Scientist: What surface does the binder cover on this spore coat protein U domain from Azospirillaceae?

Colleague: Mostly two beta-strand edges and the hydrophobic side chains between them. A long binder strand pairs with both, and a helix lies alongside. All structures and outcomes here come from computation, not measurement.

Scientist: The target reads: MMRKLSQIAAVMAVALLALANPAGPAQGQASQATLTIRGSVTAECSIGISNNTATVNLTAGQATVPVATVEERCNAANGYVVTVASQNGGSLSSGTASVAYGLQYGDVAAQNGSVATTRAASGQARSTTVSVSVPASPSLPAGEYADTVIISITAK

The starting binder reads: DDDEDVDPDGNNIRLRYPDGSVRPLLFLFARVGGDDDDEAAAARRRRRREARKFLREYRRARRRR

Predicted starting complex, target first:
């Protein structure tokens, strides 16, 4: 009697565990050998600049003048974006004084020292001019004024 | 090799980021209160300083990877 009741209880416990787990192997995730074959053509983007420095005239100022040429090359299928960003937010700084200046990439003027230009997909290089304009500021404190502009390219 | 990274005079400086992107720099300089000879010399000194500073930051970022 004690042996049969013990066996019946064990069988019911095993059956309940089986009923408690009916969906686990049937979810399809454990039933699959996942062979992941990834063939990809990675977008290759490169960008260069003709010169790393330019001198501007703060005393007399200058109209919009080319200061460098950027060469863009990116084979991204959906095109790409070129970002040109002043690190001082469109200002030349001496550390104690600052002068706002205009930054332009191709025909597009920067806003707050930054401009993003969207390009259609292309396998060919493109040359685009960076241009700067500086207001005349004959009363500026003496000193060395500078800014750093970073140019980047990103596949869409 | 290393010839893609640095021009000793600061004339071809590019950042290579961990995502593989390369970002050229343009340093803009102006001097107030000098003649043309002093301005050219000051610009060259500034280019060298900024290039050196930039390279230190770049090397620091690569070590943190």

Each step changes the parent, our best binder so far. How does isoleucine 13 to valine with arginine 31 to proline fare?

Colleague: Worse, by prediction, with no reliable pose. Ile13 hydrogen-bonds to target Asn52, and Arg31 rests against target Glu144. Proline lacks a backbone NH and may disrupt the strand, but either change could be responsible.

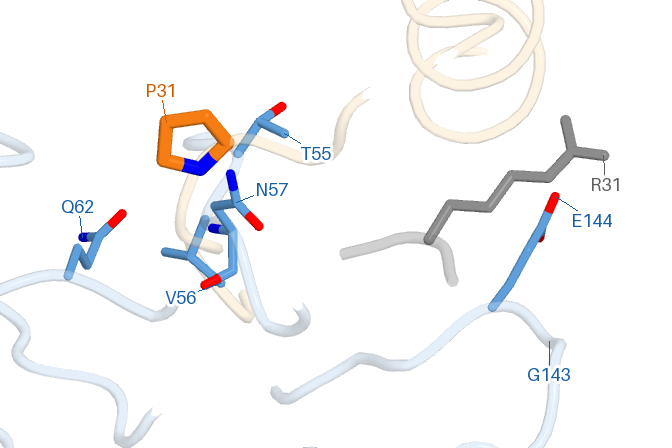
Arginine 31 to proline on the parent's pose near target Glu144, with the old side chain gray, the new orange and the target blue. Here and below, any dashes link polar atoms that lie close in one sampled model; the text follows the consensus of the predictions, so the two can differ.

Scientist: Is phenylalanine 54 to methionine a stronger binder?

Colleague: Yes, predicted stronger, and it becomes the parent. In the helix, Phe54 has no lasting target contact, whereas methionine reaches target Ile150. Its flexible chain may fit more easily than a ring.

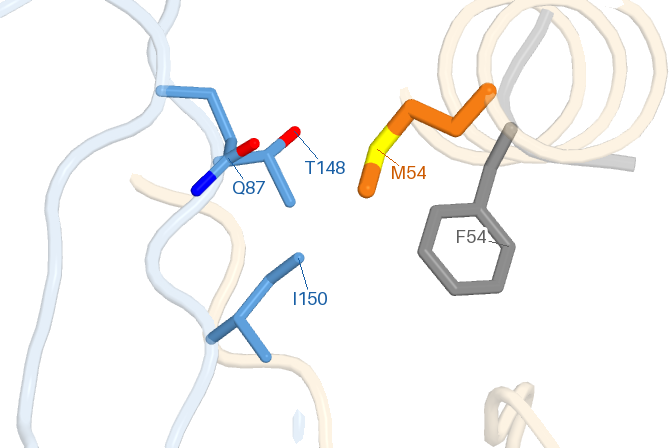
Phenylalanine 54 to methionine near target Ile150, with the old binder laid onto the new pose.

Scientist: Does binding drop with arginine 14 to glutamate?

Colleague: Yes, it's predicted to drop, leaving the pose uncertain. Arg14, on a neighboring binder strand, has no stable target contact, so contacts don't explain this.

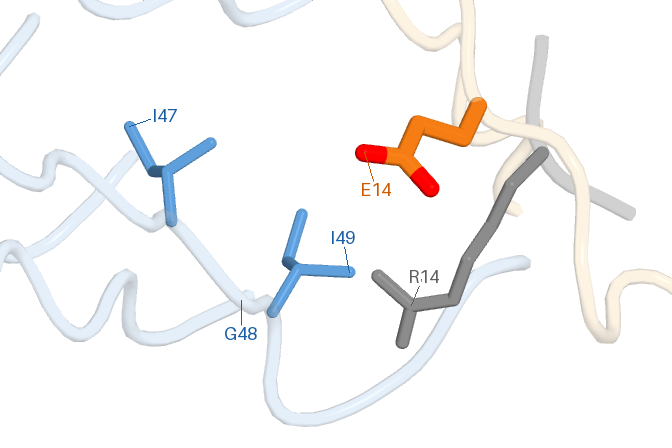
Arginine 14 to glutamate on the parent's pose near target Ile47 and Ile49.

Scientist: Would phenylalanine 27 to histidine lose grip?

Colleague: Yes, its modelled grip loosens, with no dependable pose. Phe27 pairs its backbone with target Asn52 and Ala54 and leans on Thr53 and Ala146. A smaller, more polar ring probably covers that surface poorly.

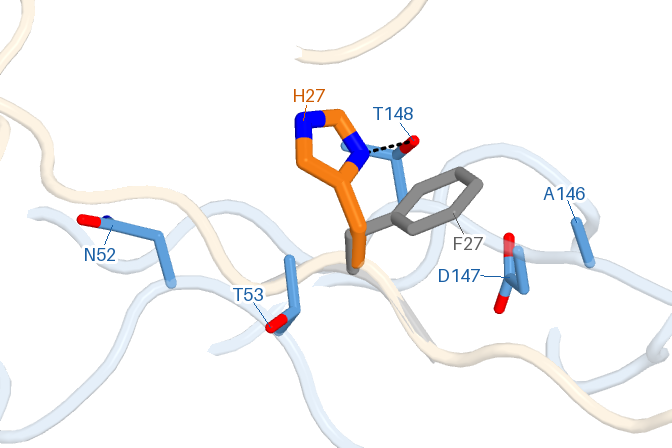
Phenylalanine 27 to histidine near target Thr53 and Ala146.

Scientist: How about valine 32 to tryptophan with arginine 46 to lysine?

Colleague: The prediction is far worse, and the pose unresolved. Val32 nestles among target Leu58, Leu140, Ala142 and Tyr145, where tryptophan may be too bulky. Arg46's hydrogen bond to the target's Glu144 backbone is also at stake.

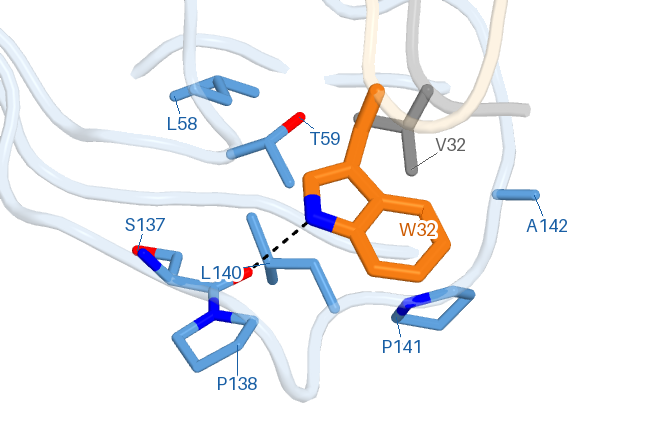
Valine 32 to tryptophan near target Leu58, Leu140 and Ala142.

Scientist: Is arginine 14 to lysine with leucine 28 to asparagine stronger?

Colleague: No, predicted much weaker, without a credible pose. Arg14 has no contact to lose, but Leu28 sits against target Tyr101, Val132 and Val149. Burying a polar amide there is the likelier cost.

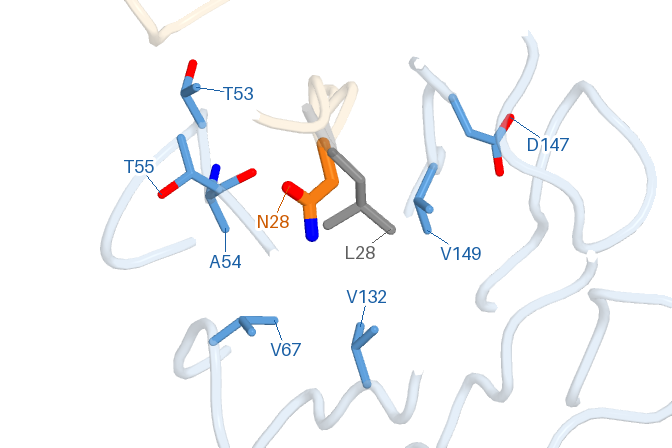
Leucine 28 to asparagine on the parent's pose near target Val132 and Val149.

Scientist: Suppose we change proline 24 to serine and arginine 46 to phenylalanine. Does binding fall?

Colleague: No, it's predicted to rise sharply, and both carry forward. Ser24 gives up proline's packing on target Ile47, Gly48 and Ile49 but keeps the backbone bond to Ile151. Phe46 loses the bond to target Glu144 and stays against Ala146. Binder Val22 now pairs with target Ile153, while Arg16 and Ser21 reach target Cys45 and Thr154. Removing proline may let the strand pair further, though neither change is isolated.

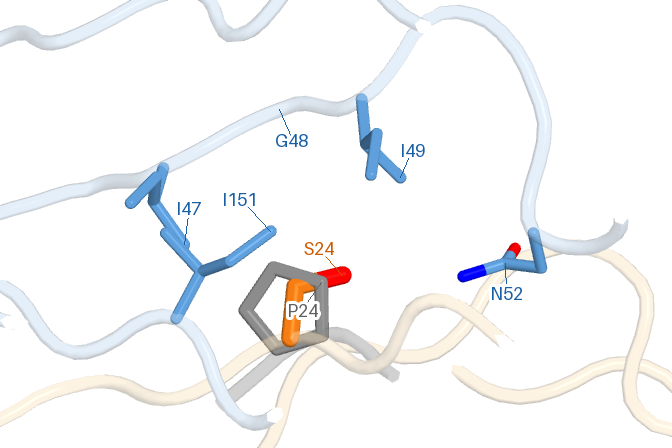
Proline 24 to serine near target Ile49 and Ile151.

Scientist: Would asparagine 12 to glutamine, leucine 26 to histidine and glutamate 39 to lysine loosen the hold?

Colleague: Yes, in the model. Gln12 loses a bond to target Asn52, and Lys39 leaves target Thr55. His26 gains hydrogen bonds to the target's Asn51 and Asn52 backbone but loses leucine's contacts with Ala68 and Val130. Those bonds may not repay the lost hydrophobic packing.

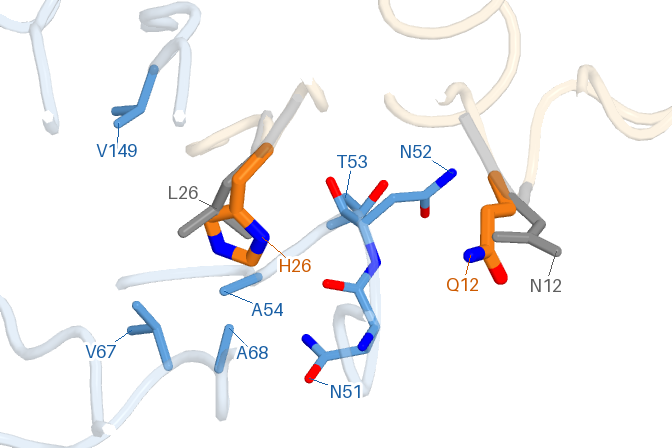
Leucine 26 to histidine and asparagine 12 to glutamine near target Asn51 and Asn52.

Scientist: How do glycine 20 to tyrosine, arginine 31 to serine and glutamate 50 to methionine fare together?

Colleague: Far worse, the prediction says, with no trustworthy pose. The originals only graze the target, at Cys45, Gly143 and Glu144, and Thr148 respectively, so contacts explain little.

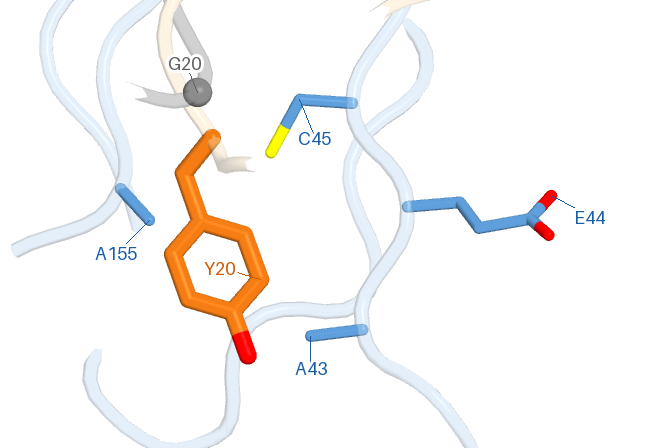
Glycine 20 to tyrosine near target Cys45.

Scientist: Is valine 22 to isoleucine stronger?

Colleague: No, predicted about equivalent, so the parent stays. The longer side chain trades target Ser46 for Cys45 and Ile153, while binder Arg16 loses its bond to Cys45. These may cancel.

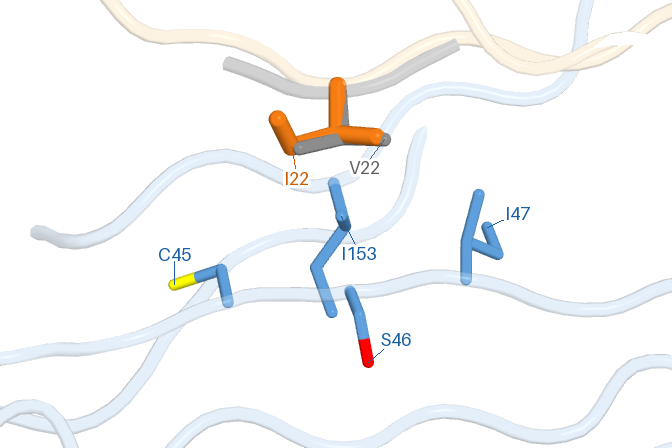
Valine 22 to isoleucine near target Cys45, Ser46 and Ile153.

Scientist: Assume isoleucine 13 to histidine, phenylalanine 27 to leucine and glutamate 39 to phenylalanine. Does binding decline?

Colleague: Yes, a decline is predicted. Leu27 keeps its backbone pairing but shifts its packing from target Asn52 and Thr148 to Thr53. Phe39 still touches target Thr55. Binder residues 12, 13 and 25 all lose bonds to target Asn52, which may contribute.

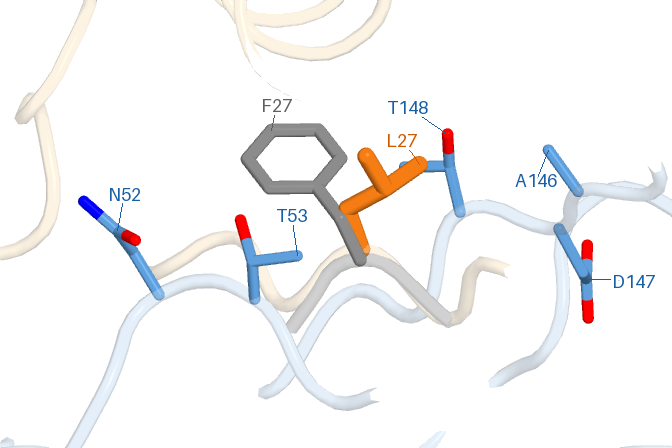
Phenylalanine 27 to leucine near target Asn52, Thr53 and Thr148.

Scientist: Would phenylalanine 27 to tryptophan with phenylalanine 29 to methionine lose grip?

Colleague: Yes, it's expected to loosen. Trp27 adds a hydrogen bond to target Thr148, while Met29 loses the ring's contact with target Glu144. Backbone pairing survives, so side-chain fit at either position may be the issue.

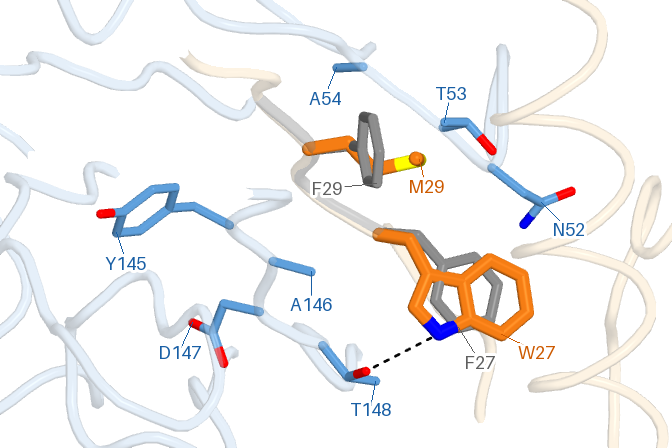
Phenylalanine 27 to tryptophan and phenylalanine 29 to methionine near target Ala54 and Thr148.

Scientist: How does arginine 14 to tyrosine fare with serine 21 to glycine and alanine 30 to leucine?

Colleague: Much worse by prediction, with no settled pose. Ala30 fits against target Val56 and Leu58, perhaps leaving no room for leucine. Glycine also removes the side chain touching target Thr154, while Arg14 merely brushes target Ser46 and Ile47.

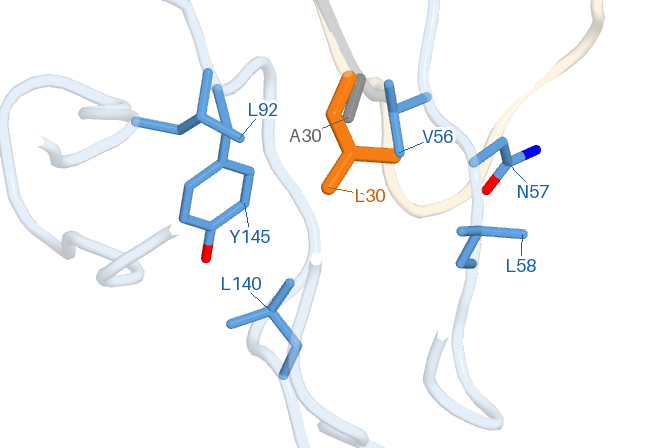
Alanine 30 to leucine near target Val56 and Leu58.

Scientist: Do asparagine 11 to arginine, serine 21 to threonine and alanine 43 to leucine make a stronger binder?

Colleague: Yes, predicted stronger, giving a new parent. Arg11 gains a backbone hydrogen bond to target Asn52, as does Gly10, while Asn12 and Leu25 lose theirs. Thr21 adds a hydrogen bond to target Thr154, and Leu43 packs against target Thr53, which alanine hardly reaches. Any of these could help.

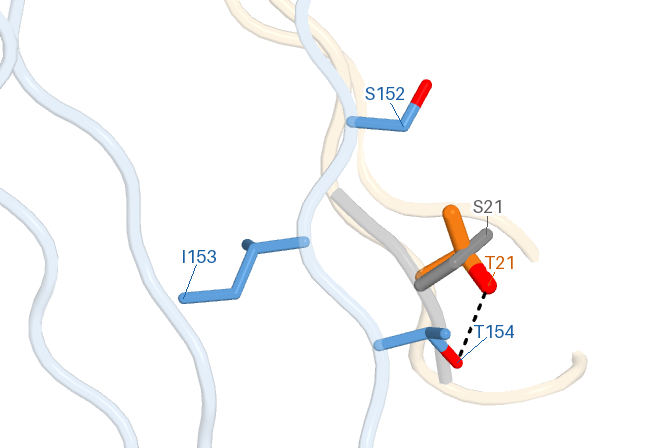
Serine 21 to threonine near target Thr154.

Scientist: Does binding drop with leucine 26 to phenylalanine, arginine 31 to glutamate and methionine 54 to glycine?

Colleague: Yes, it's predicted to. Phe26 spreads across more of the target but loses Val130. Glu31 brings negative charge beside target Glu144, and Gly54 abandons target Ile150. Repulsion or a floppier helix could each contribute.

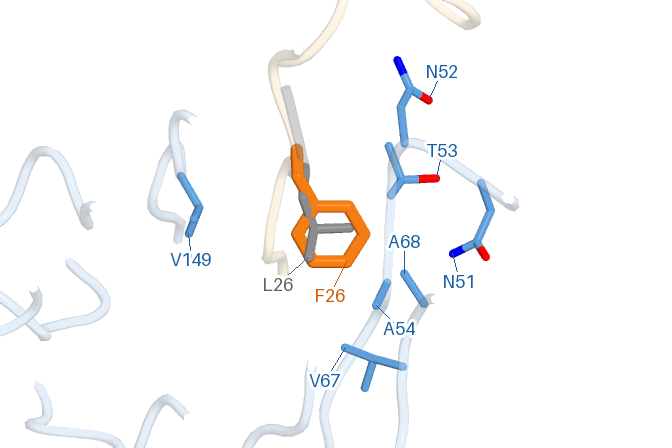
Leucine 26 to phenylalanine near target Asn52, Val67 and Val149.

Scientist: Would arginine 45 to glutamine with methionine 54 to alanine weaken the grip?

Colleague: No, the computed grip stays about the same, and the parent stands. Gln45 loses a salt bridge to target Glu144, and Ala54 loses target Ile150. Neither contact seems essential, so methionine's earlier gain may owe something to removing phenylalanine.

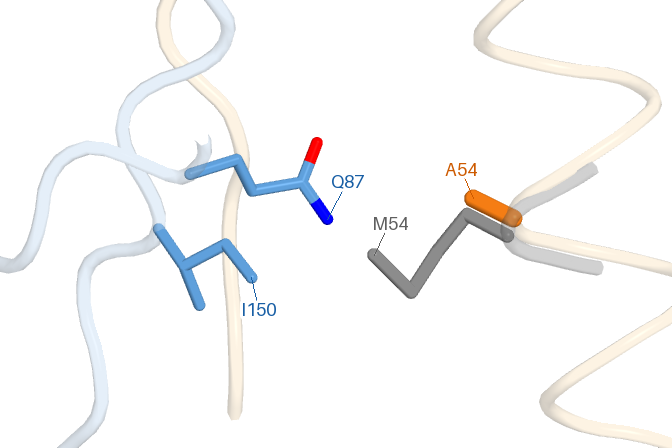
Methionine 54 to alanine near target Ile150.

Scientist: How do isoleucine 13 to valine, valine 22 to isoleucine and glutamate 39 to alanine fare?

Colleague: Better, by prediction, and all are kept. Ile22 again reaches target Cys45 and Ile153, Val13 grazes target Asn52, and position 39 stays off the target. Binder Glu50 gains a bond to target Thr148, while Arg16 and Arg23 lose theirs to the target. Ile22 alone makes little difference earlier, and the contacts don't clearly explain this gain.

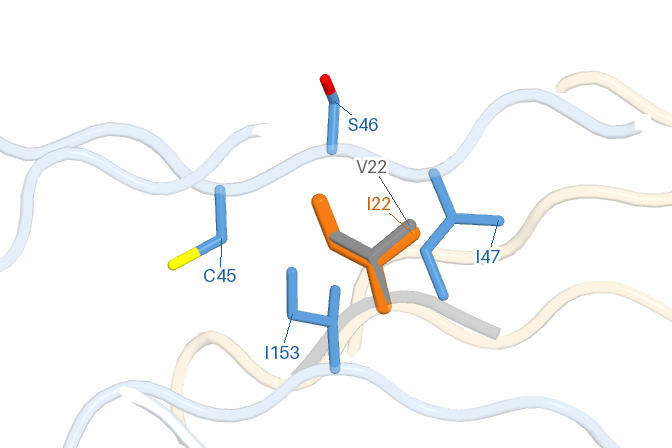
Valine 22 to isoleucine near target Cys45 and Ile153.

Scientist: Is aspartate 5 to glutamate with tyrosine 17 to phenylalanine and arginine 31 to proline stronger?

Colleague: No, predicted far weaker, with the pose in doubt. Of the original three, only Arg31 consistently touches the target, at Glu144. Proline there again accompanies a loss, suggesting strand disruption without proving it.

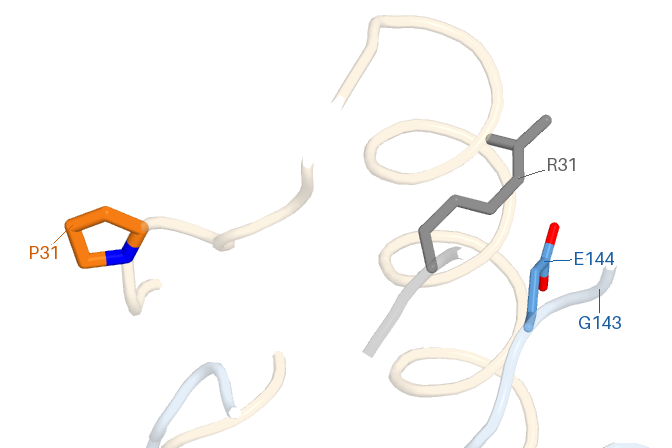
Arginine 31 to proline on the parent's pose near target Gly143 and Glu144.

Scientist: Which design comes out best?

Colleague: The parent carrying Val13, Ile22 and Ala39, predicted to bind far better than the start, with a confidently modelled interface: DDDEDVDPDGRNVRLRYPDGTIRSLLFLFARVGGDDDDAAAALRRFRRREARKMLREYRRARRRR

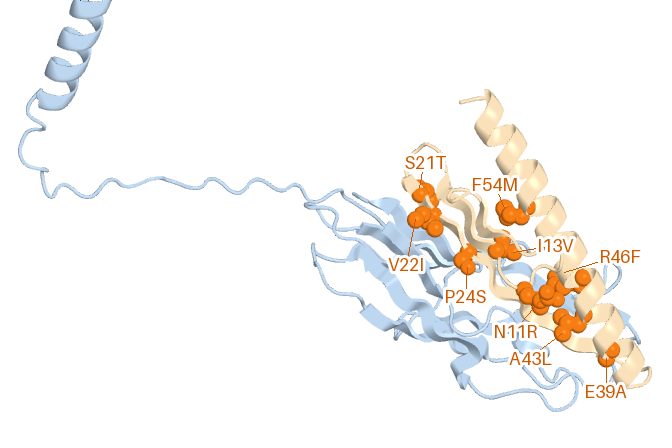
The final complex, target pale blue and binder pale orange, with side chains that differ from the start as orange spheres.

Scientist: So what does this target want?

Colleague: The predictions favor an unbroken binder strand from 22 to 32, pairing with target Gly143 through Ile153 on one side and Asn52 through Val56 on the other. They favor hydrophobic side chains of the right size: leucine at 26 and 28, small alanine at 30, valine at 32, and phenylalanine at 27 and 29. Thr21 and the helix's Leu43 and Phe46 accompany gains, while position 54 seems tolerant of alanine.

They disfavor histidine at 27 and glutamate at 14. On evidence from combined changes, avoid proline in the pairing strand, polar groups at 26 or 28, bulk at 30 or 32, and negative charge beside target Glu144.